Side-chain variants of a minibinder against a methyltransferase family protein

The target was a methyltransferase family protein from Actinomycetes, possibly a single domain of it, with the sequence: MTDTAHDPTGGHTDANEFWEERYRDGGGHGGDRPNARLPELVADLGPGAVLDLACGPGGDTLWFAGHGWHVTAVDISSAATTRLAERAAERGFGDRVRTERHDLAETFPTGEFDLVSAFYLHTPFELDRVSVLRTAARALRPGGHLLVVDHNDVAPWMSVDDGHRFPTPQEIADALALDPAEWTTVRADRPRREATGPDGTTATVTDGVLLIRRS

The starting design was a minibinder of 68 residues, with the sequence: SEKAERLFREMMAAADRIEDPEEREEMKKLIRESKAEGDWSGAIYALYFYFGNPDILEDLILVYRKIQ

Computed backbone of the complex, before any changes:
Amino acid sequence: MTDTAHDPTGGHTDANEFWEERYRDGGGHGGDRPNARLPELVADLGPGAVLDLACGPGGDTLWFAGHGWHVTAVDISSAATTRLAERAAERGFGDRVRTERHDLAETFPTGEFDLVSAFYLHTPFELDRVSVLRTAARALRPGGHLLVVDHNDVAPWMSVDDGHRFPTPQEIADALALDPAEWTTVRADRPRREATGPDGTTATVTDGVLLIRRS
Amino acid sequence: SEKAERLFREMMAAADRIEDPEEREEMKKLIRESKAEGDWSGAIYALYFYFGNPDILEDLILVYRKIQ
């Protein structure tokens, strides 16, 4: 216990070790299934090479791999990327899943992709999302897509003040400022879904969906 | 601060939904340690990875950023 007392994901020794074991054993529900919107949103887009930005527990990555995609999955958490690689191997997807640890504020994976997927790309750390998404757009092959899905309204359980606004998909597209001769917004809408908050309360919430195609 | 106490309560409420008593108590221990040290990131990720639920994660991150 000598250098940084707390790394971003694993600075608490005993509790962190306990949760690392549970990740490997499948404790909890993280990674059991993809984000609800993923299958519909990518139904006409592949398969091909996909970059899963901030893959978390890996539900989207495992879904992609199970549907013929070759996945590069990145996260700032080494526990997340290690567990995902193990789960991919256990499911027989080891040759279709590559995991890389990245702090996206500092680095970005190399390669070119048919799809870059960014579902709820949030982190407790400083991150310039617009800069990351511009880099993602430039990593697309011709004909490739950038898919961004975010929260787009305040749910009843949220602690933010009444005036908090999430940028709309169109506001995100505008902020990216991509050359319209090369990138086209294919979808920018705000569909609704059921959500469950921390105490089990349910409500209808709005996502923002942005899909951009590179020519 | 008031926001730190709200973050603590929200995390503890999420942990209370963990069915396995051992996992629940270890999550609560992590949350208490995170509060005492002023570094919530480990607890936020542990809750996210346990539940796989971005709706819980979003509020935790927004509050965390505002107390930084």

Every structure and binding outcome described here was computed rather than measured. In the starting model, helix 2 of the binder lay against Phe18, Trp19 and Arg22 of a target helix, while helix 3 presented aromatic side chains to the target loops around Gly28, Pro57 and Pro124. Helix 4 ran past target Tyr120, His122, His151, Met158 and Arg193, and together with helix 1 it met the loop carrying target Pro198. Each variant was made from and compared with the best design up to that point, called the reference, which was initially the starting design.

The E26K variant brought neither gain nor loss in predicted binding. Binder Glu26, in helix 2, had rested against target Phe18, and the lysine kept that contact while forming a salt bridge with target Glu21. Some packing was lost elsewhere, including that of binder Phe49 against target Tyr23, which may have offset the new charge pair. The edit was not retained.

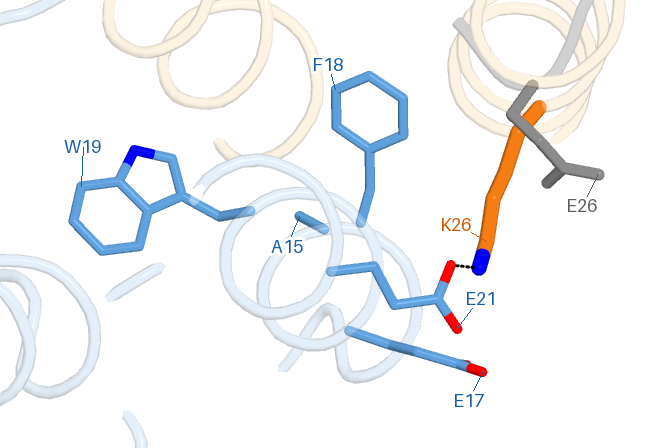
E26K is shown with the old side chain in gray, the new one in orange, and target residues including Phe18 and Glu21 in blue. Throughout, dashed lines are the polar contacts of just the one model drawn; the text counts only contacts that most of the models share.

With Y45F, the modelled hold of the binder on the target was essentially unchanged. Removing the hydroxyl from binder Tyr45, in helix 3, cost a hydrogen bond to target Thr123, but the ring still lay against target Thr9, Pro124 and Phe125. The bond therefore seemed to contribute little, and the reference kept its tyrosine.

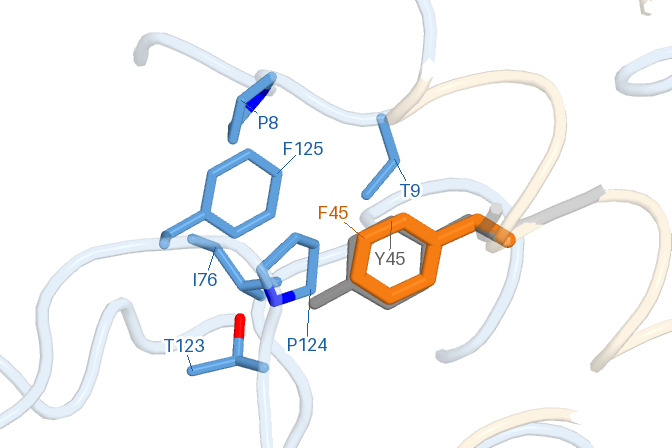
Y45F is shown beside target Thr9, Thr123, Pro124 and Phe125.

With I56D applied, predicted binding was greatly reduced, and the edit was rejected. Binder Ile56, in helix 4, had covered target Gly197 and Pro198, whereas the aspartate variant could not be placed reliably on the target. A likely explanation was that a carboxylate, which is costly to withdraw from water, made a poor partner for the nonpolar proline ring.

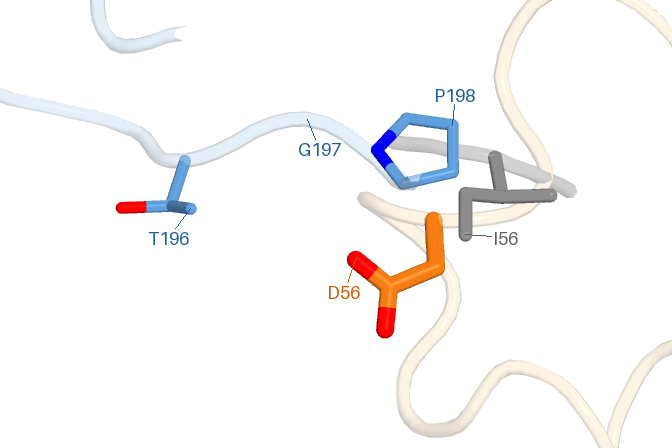
I56D is shown with target Thr196, Gly197 and Pro198.

According to the prediction, G52E made the binder worse at holding the target. Binder Gly52, in the loop between helices 3 and 4, had only grazed target Gly30 and Pro57. The variant gave no dependable binding geometry, so crowding by the larger side chain or loss of glycine's backbone freedom remained conjectures. The glycine was kept.

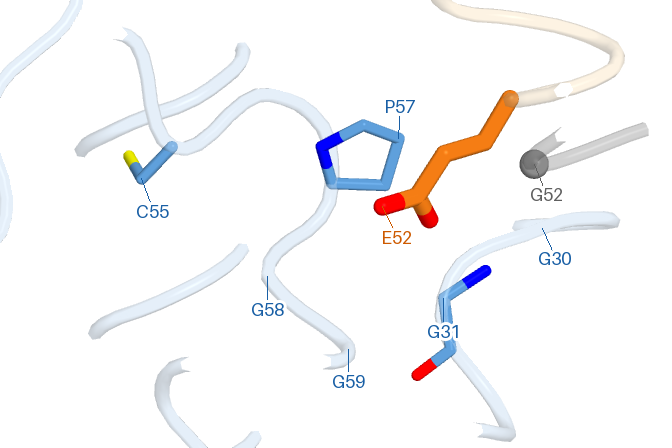
G52E is shown near target Gly30, Gly31 and Pro57.

Once I44S was made, the binder was expected to bind the target less well, and the edit was set aside. Binder Ile44, in helix 3, had no consistent contact with the target, and the placement of the serine variant was uncertain, so contacts did not explain the loss. The isoleucine may instead have supported the binder's own fold.

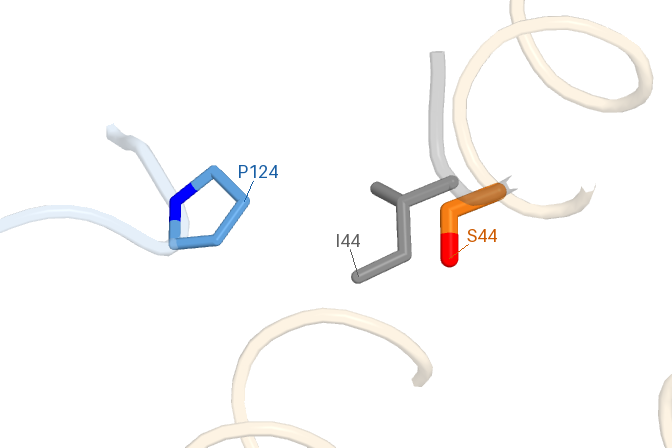
I44S is shown with target Pro124.

Carrying E58L and K66E, the modelled complex appeared more stable than the reference. In helix 4, binder Glu58 had hydrogen-bonded to target His122 while lying among target His122, His151, Met158 and Phe166. Leucine gave up the bond but kept these neighbours, and plausibly suited their rings and thioether better than a partly buried charge did. Binder position 66 stayed peripheral, brushing target Asp161 as lysine and target Ser159 and Val160 as glutamate. Elsewhere, the backbone of binder Ala46 gained a hydrogen bond to target Tyr23. Neither edit was tested alone, so the gain belonged to the pair, and both entered the new reference.

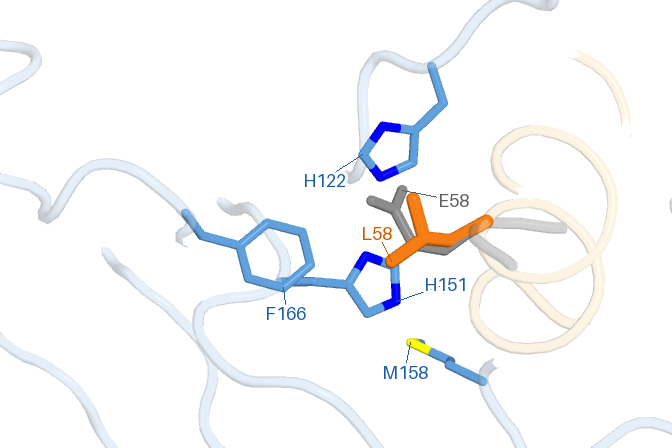
E58L is shown among target His122, His151, Met158 and Phe166.

The variant combining R6E and Y45E was computed to bind about as well as the reference. In helix 1, binder Glu6 preserved the hydrogen bond and packing that arginine had made with target Ser159. Binder Tyr45, which in this reference lay against target Pro8, Ser77 and Pro124, gave way to a glutamate hydrogen-bonded to Ser77, and binder Glu10 gained a bond to target Ser159. These polar contacts may have compensated for the missing ring. Neither edit was carried forward.

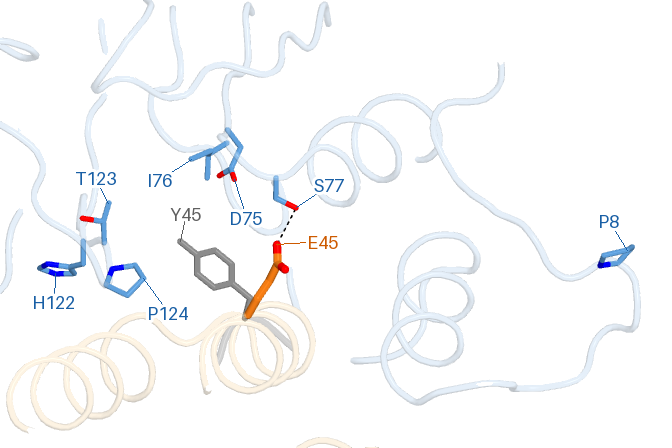
Y45E is shown with target Pro8, Ser77 and Pro124.

With Y45R, the predicted hold on the target loosened, and tyrosine was again retained. Binder Arg45 still touched target Ser77 but no longer reached target Pro8 or Pro124. Lost ring packing was unlikely to be the whole cause, because glutamate had been tolerated here, albeit alongside R6E. Arginine's length or positive charge may have fitted the site less well, and it lacked the glutamate's hydrogen bond.

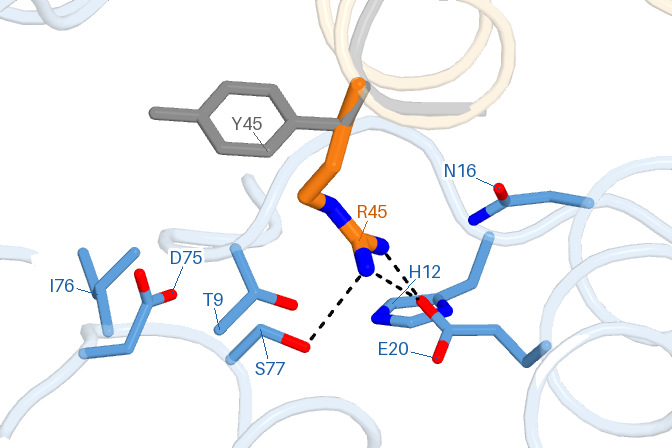
Y45R is shown near target Asp75, Ile76 and Ser77.

With G52T applied, computed binding was reduced, and the edit was discarded. Binder Thr52 pressed against target Gly30 and Pro57, which the glycine had scarcely reached. At the same time, binder Tyr50 lost its backbone hydrogen bonds with target His29 and Gly30 and its packing against target Gly28. Taken with G52E, this suggested that a side chain at this point in the loop interfered with the close approach of the two backbones.

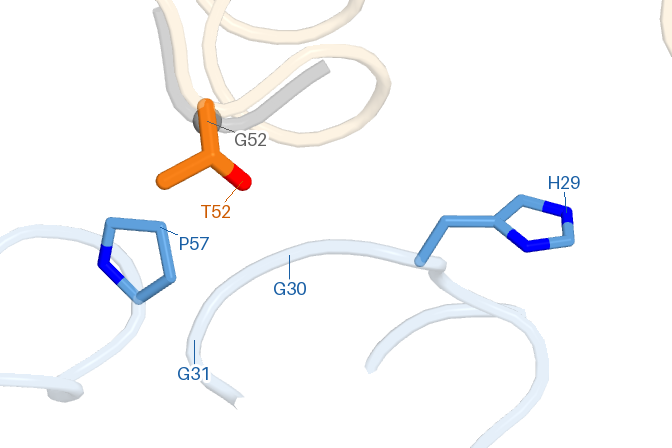
G52T is shown beside target His29, Gly30, Gly31 and Pro57.

According to the prediction, K29R left the binder no better or worse at holding the target. Binder Lys29, in helix 2, had no persistent partner on the target, and arginine only skimmed target Asp14. Although some contacts shifted elsewhere, the result was consistent with an exchange of like charges at the rim of the interface. The reference stood.

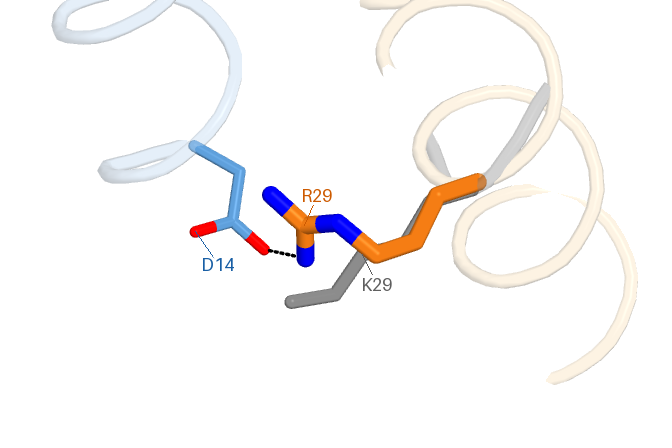
K29R is shown with target Asp14.

Once D55I was made, the binder was expected to bind far worse. Binder Asp55, near the start of helix 4, had formed a hydrogen bond with target His151 and a salt bridge with target Arg193, and had rested against target Ala195. Isoleucine could make neither polar interaction and lay against target Tyr120 instead. The binder shifted, and its helix 1 lost contacts with target Pro198 and Asp199. The aspartate thus appeared to fix the binder's position, and it was kept.

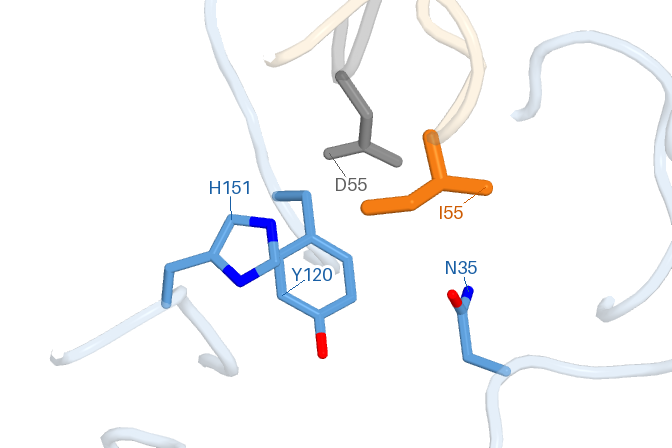
D55I is shown with target Asn35, Tyr120 and His151, with the old binder laid onto the new pose.

Carrying L57F, the predicted complex appeared far more stable than the reference. Binder Leu57, in helix 4, had made no lasting contact with the target, whereas phenylalanine reached target His122. A backbone hydrogen bond also formed between binder Ala14 and target Pro198. The larger, flat side chain probably offered the histidine ring a surface that leucine could not, and may have seated the whole binder better. This variant became the reference.

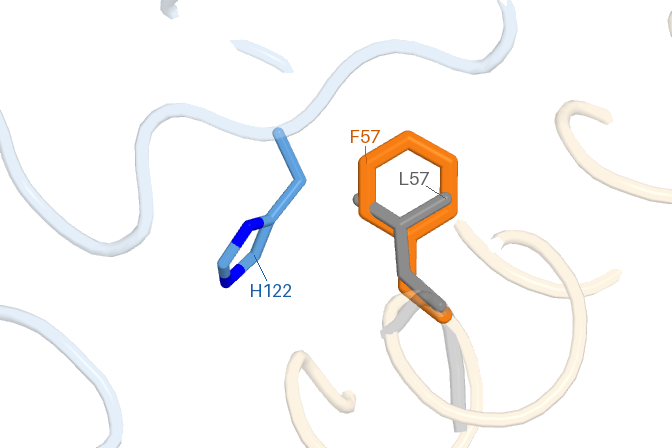
L57F is shown beside target His122.

The L58K variant was predicted to bind far worse and was dropped. Binder Leu58 had nestled among target His122, His151, Met158 and Phe166. With lysine, the binder adopted a different pose, in which the new side chain made only glancing contact with target Glu126. The pocket had accommodated glutamate, which could hydrogen-bond to its His122, but seemed unable to accept a long, positively charged side chain.

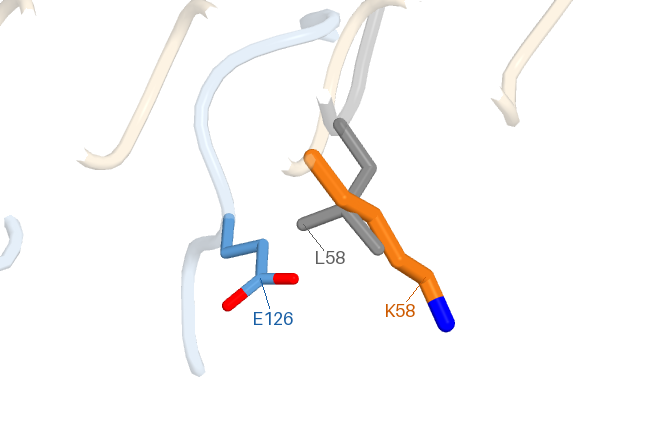
L58K is shown with target Glu126, with the old binder superimposed on the new pose.

With A13S and E23I, the modelled hold on the target stayed about the same. In helix 1, binder Ala13 had sat against target Asp199, which serine touched only lightly. In helix 2, isoleucine removed the salt bridge between binder Glu23 and target Arg22, but neighbouring binder Glu22 took up a bridge to the same arginine, perhaps masking the loss. Neither edit was adopted.

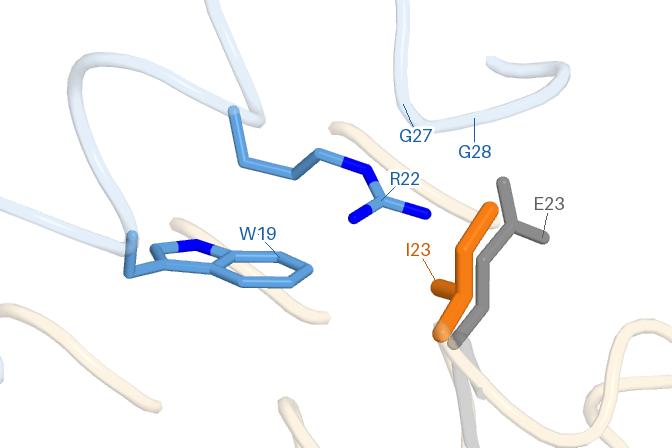
E23I is shown with target Trp19, Arg22, Gly27 and Gly28.

With E22L applied, predicted binding was maintained. Binder Glu22 had been at the limit of contact with target Phe18 and Arg22, and leucine settled against the Phe18 ring. The added nonpolar contact was perhaps too exposed to matter, and the reference was left as it was.

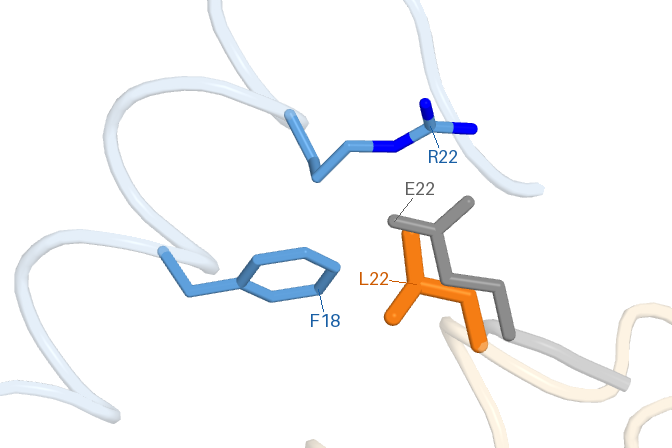
E22L is shown near target Phe18 and Arg22.

According to the prediction, D59A made the binder better at holding the target, and the edit was kept. Binder Asp59, in helix 4, had lain against target Trp157 and Met158, whereas alanine contacted target Pro198. Binder Leu62 gained packing against target Met158, although binder Phe49 and Ile56 lost contact with target Tyr23 and Gly197, respectively. The benefit plausibly came from removing a charge from largely nonpolar surroundings, helped by alanine's preference for helices.

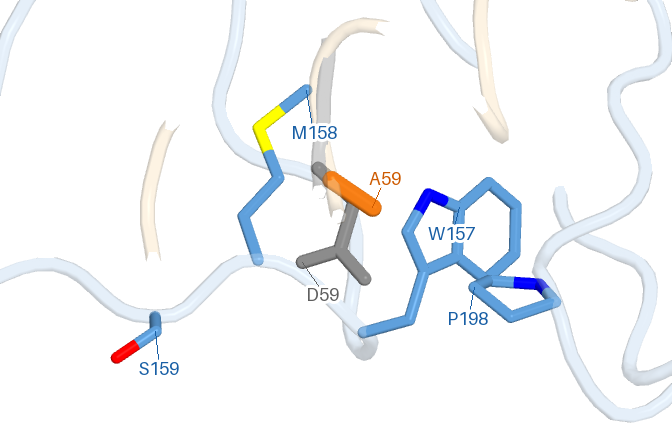
D59A is shown among target Trp157, Met158, Ser159 and Pro198.

The best design of the series carried L57F, E58L, D59A and K66E, all in helix 4, and was predicted to bind far better than the starting design. Its sequence was: SEKAERLFREMMAAADRIEDPEEREEMKKLIRESKAEGDWSGAIYALYFYFGNPDIFLALILVYREIQ

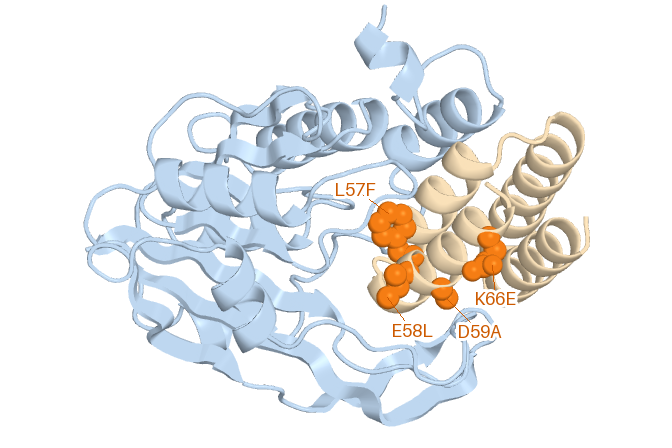
The whole final complex is shown with the target in pale blue, the binder in pale orange, and the side chains that differ from the start as orange spheres.

Overall, the predictions favored a binder whose helix 4 combined a charged anchor with nonpolar packing. The anchor was Asp55, facing target His151 and Arg193. Near it, they favored a hydrophobic Ile56 and a small Ala59 against target Pro198, an aromatic Phe57 against target His122, and Leu58 in the pocket lined by target Met158 and Phe166, although the advantage of leucine over glutamate was seen only together with K66E. They also favored keeping binder Gly52, beside the backbone pairing with target His29 and Gly30, and binder Ile44, possibly for the sake of the fold.

The edits tried in helices 1 and 2 made little predicted difference, and binder position 45 accepted phenylalanine or, alongside R6E, glutamate. The changes that the predictions disfavored were arginine at binder position 45, serine at 44, glutamate or threonine at 52 and, most strongly, aspartate at 56, lysine at 58 and a hydrophobic replacement for Asp55.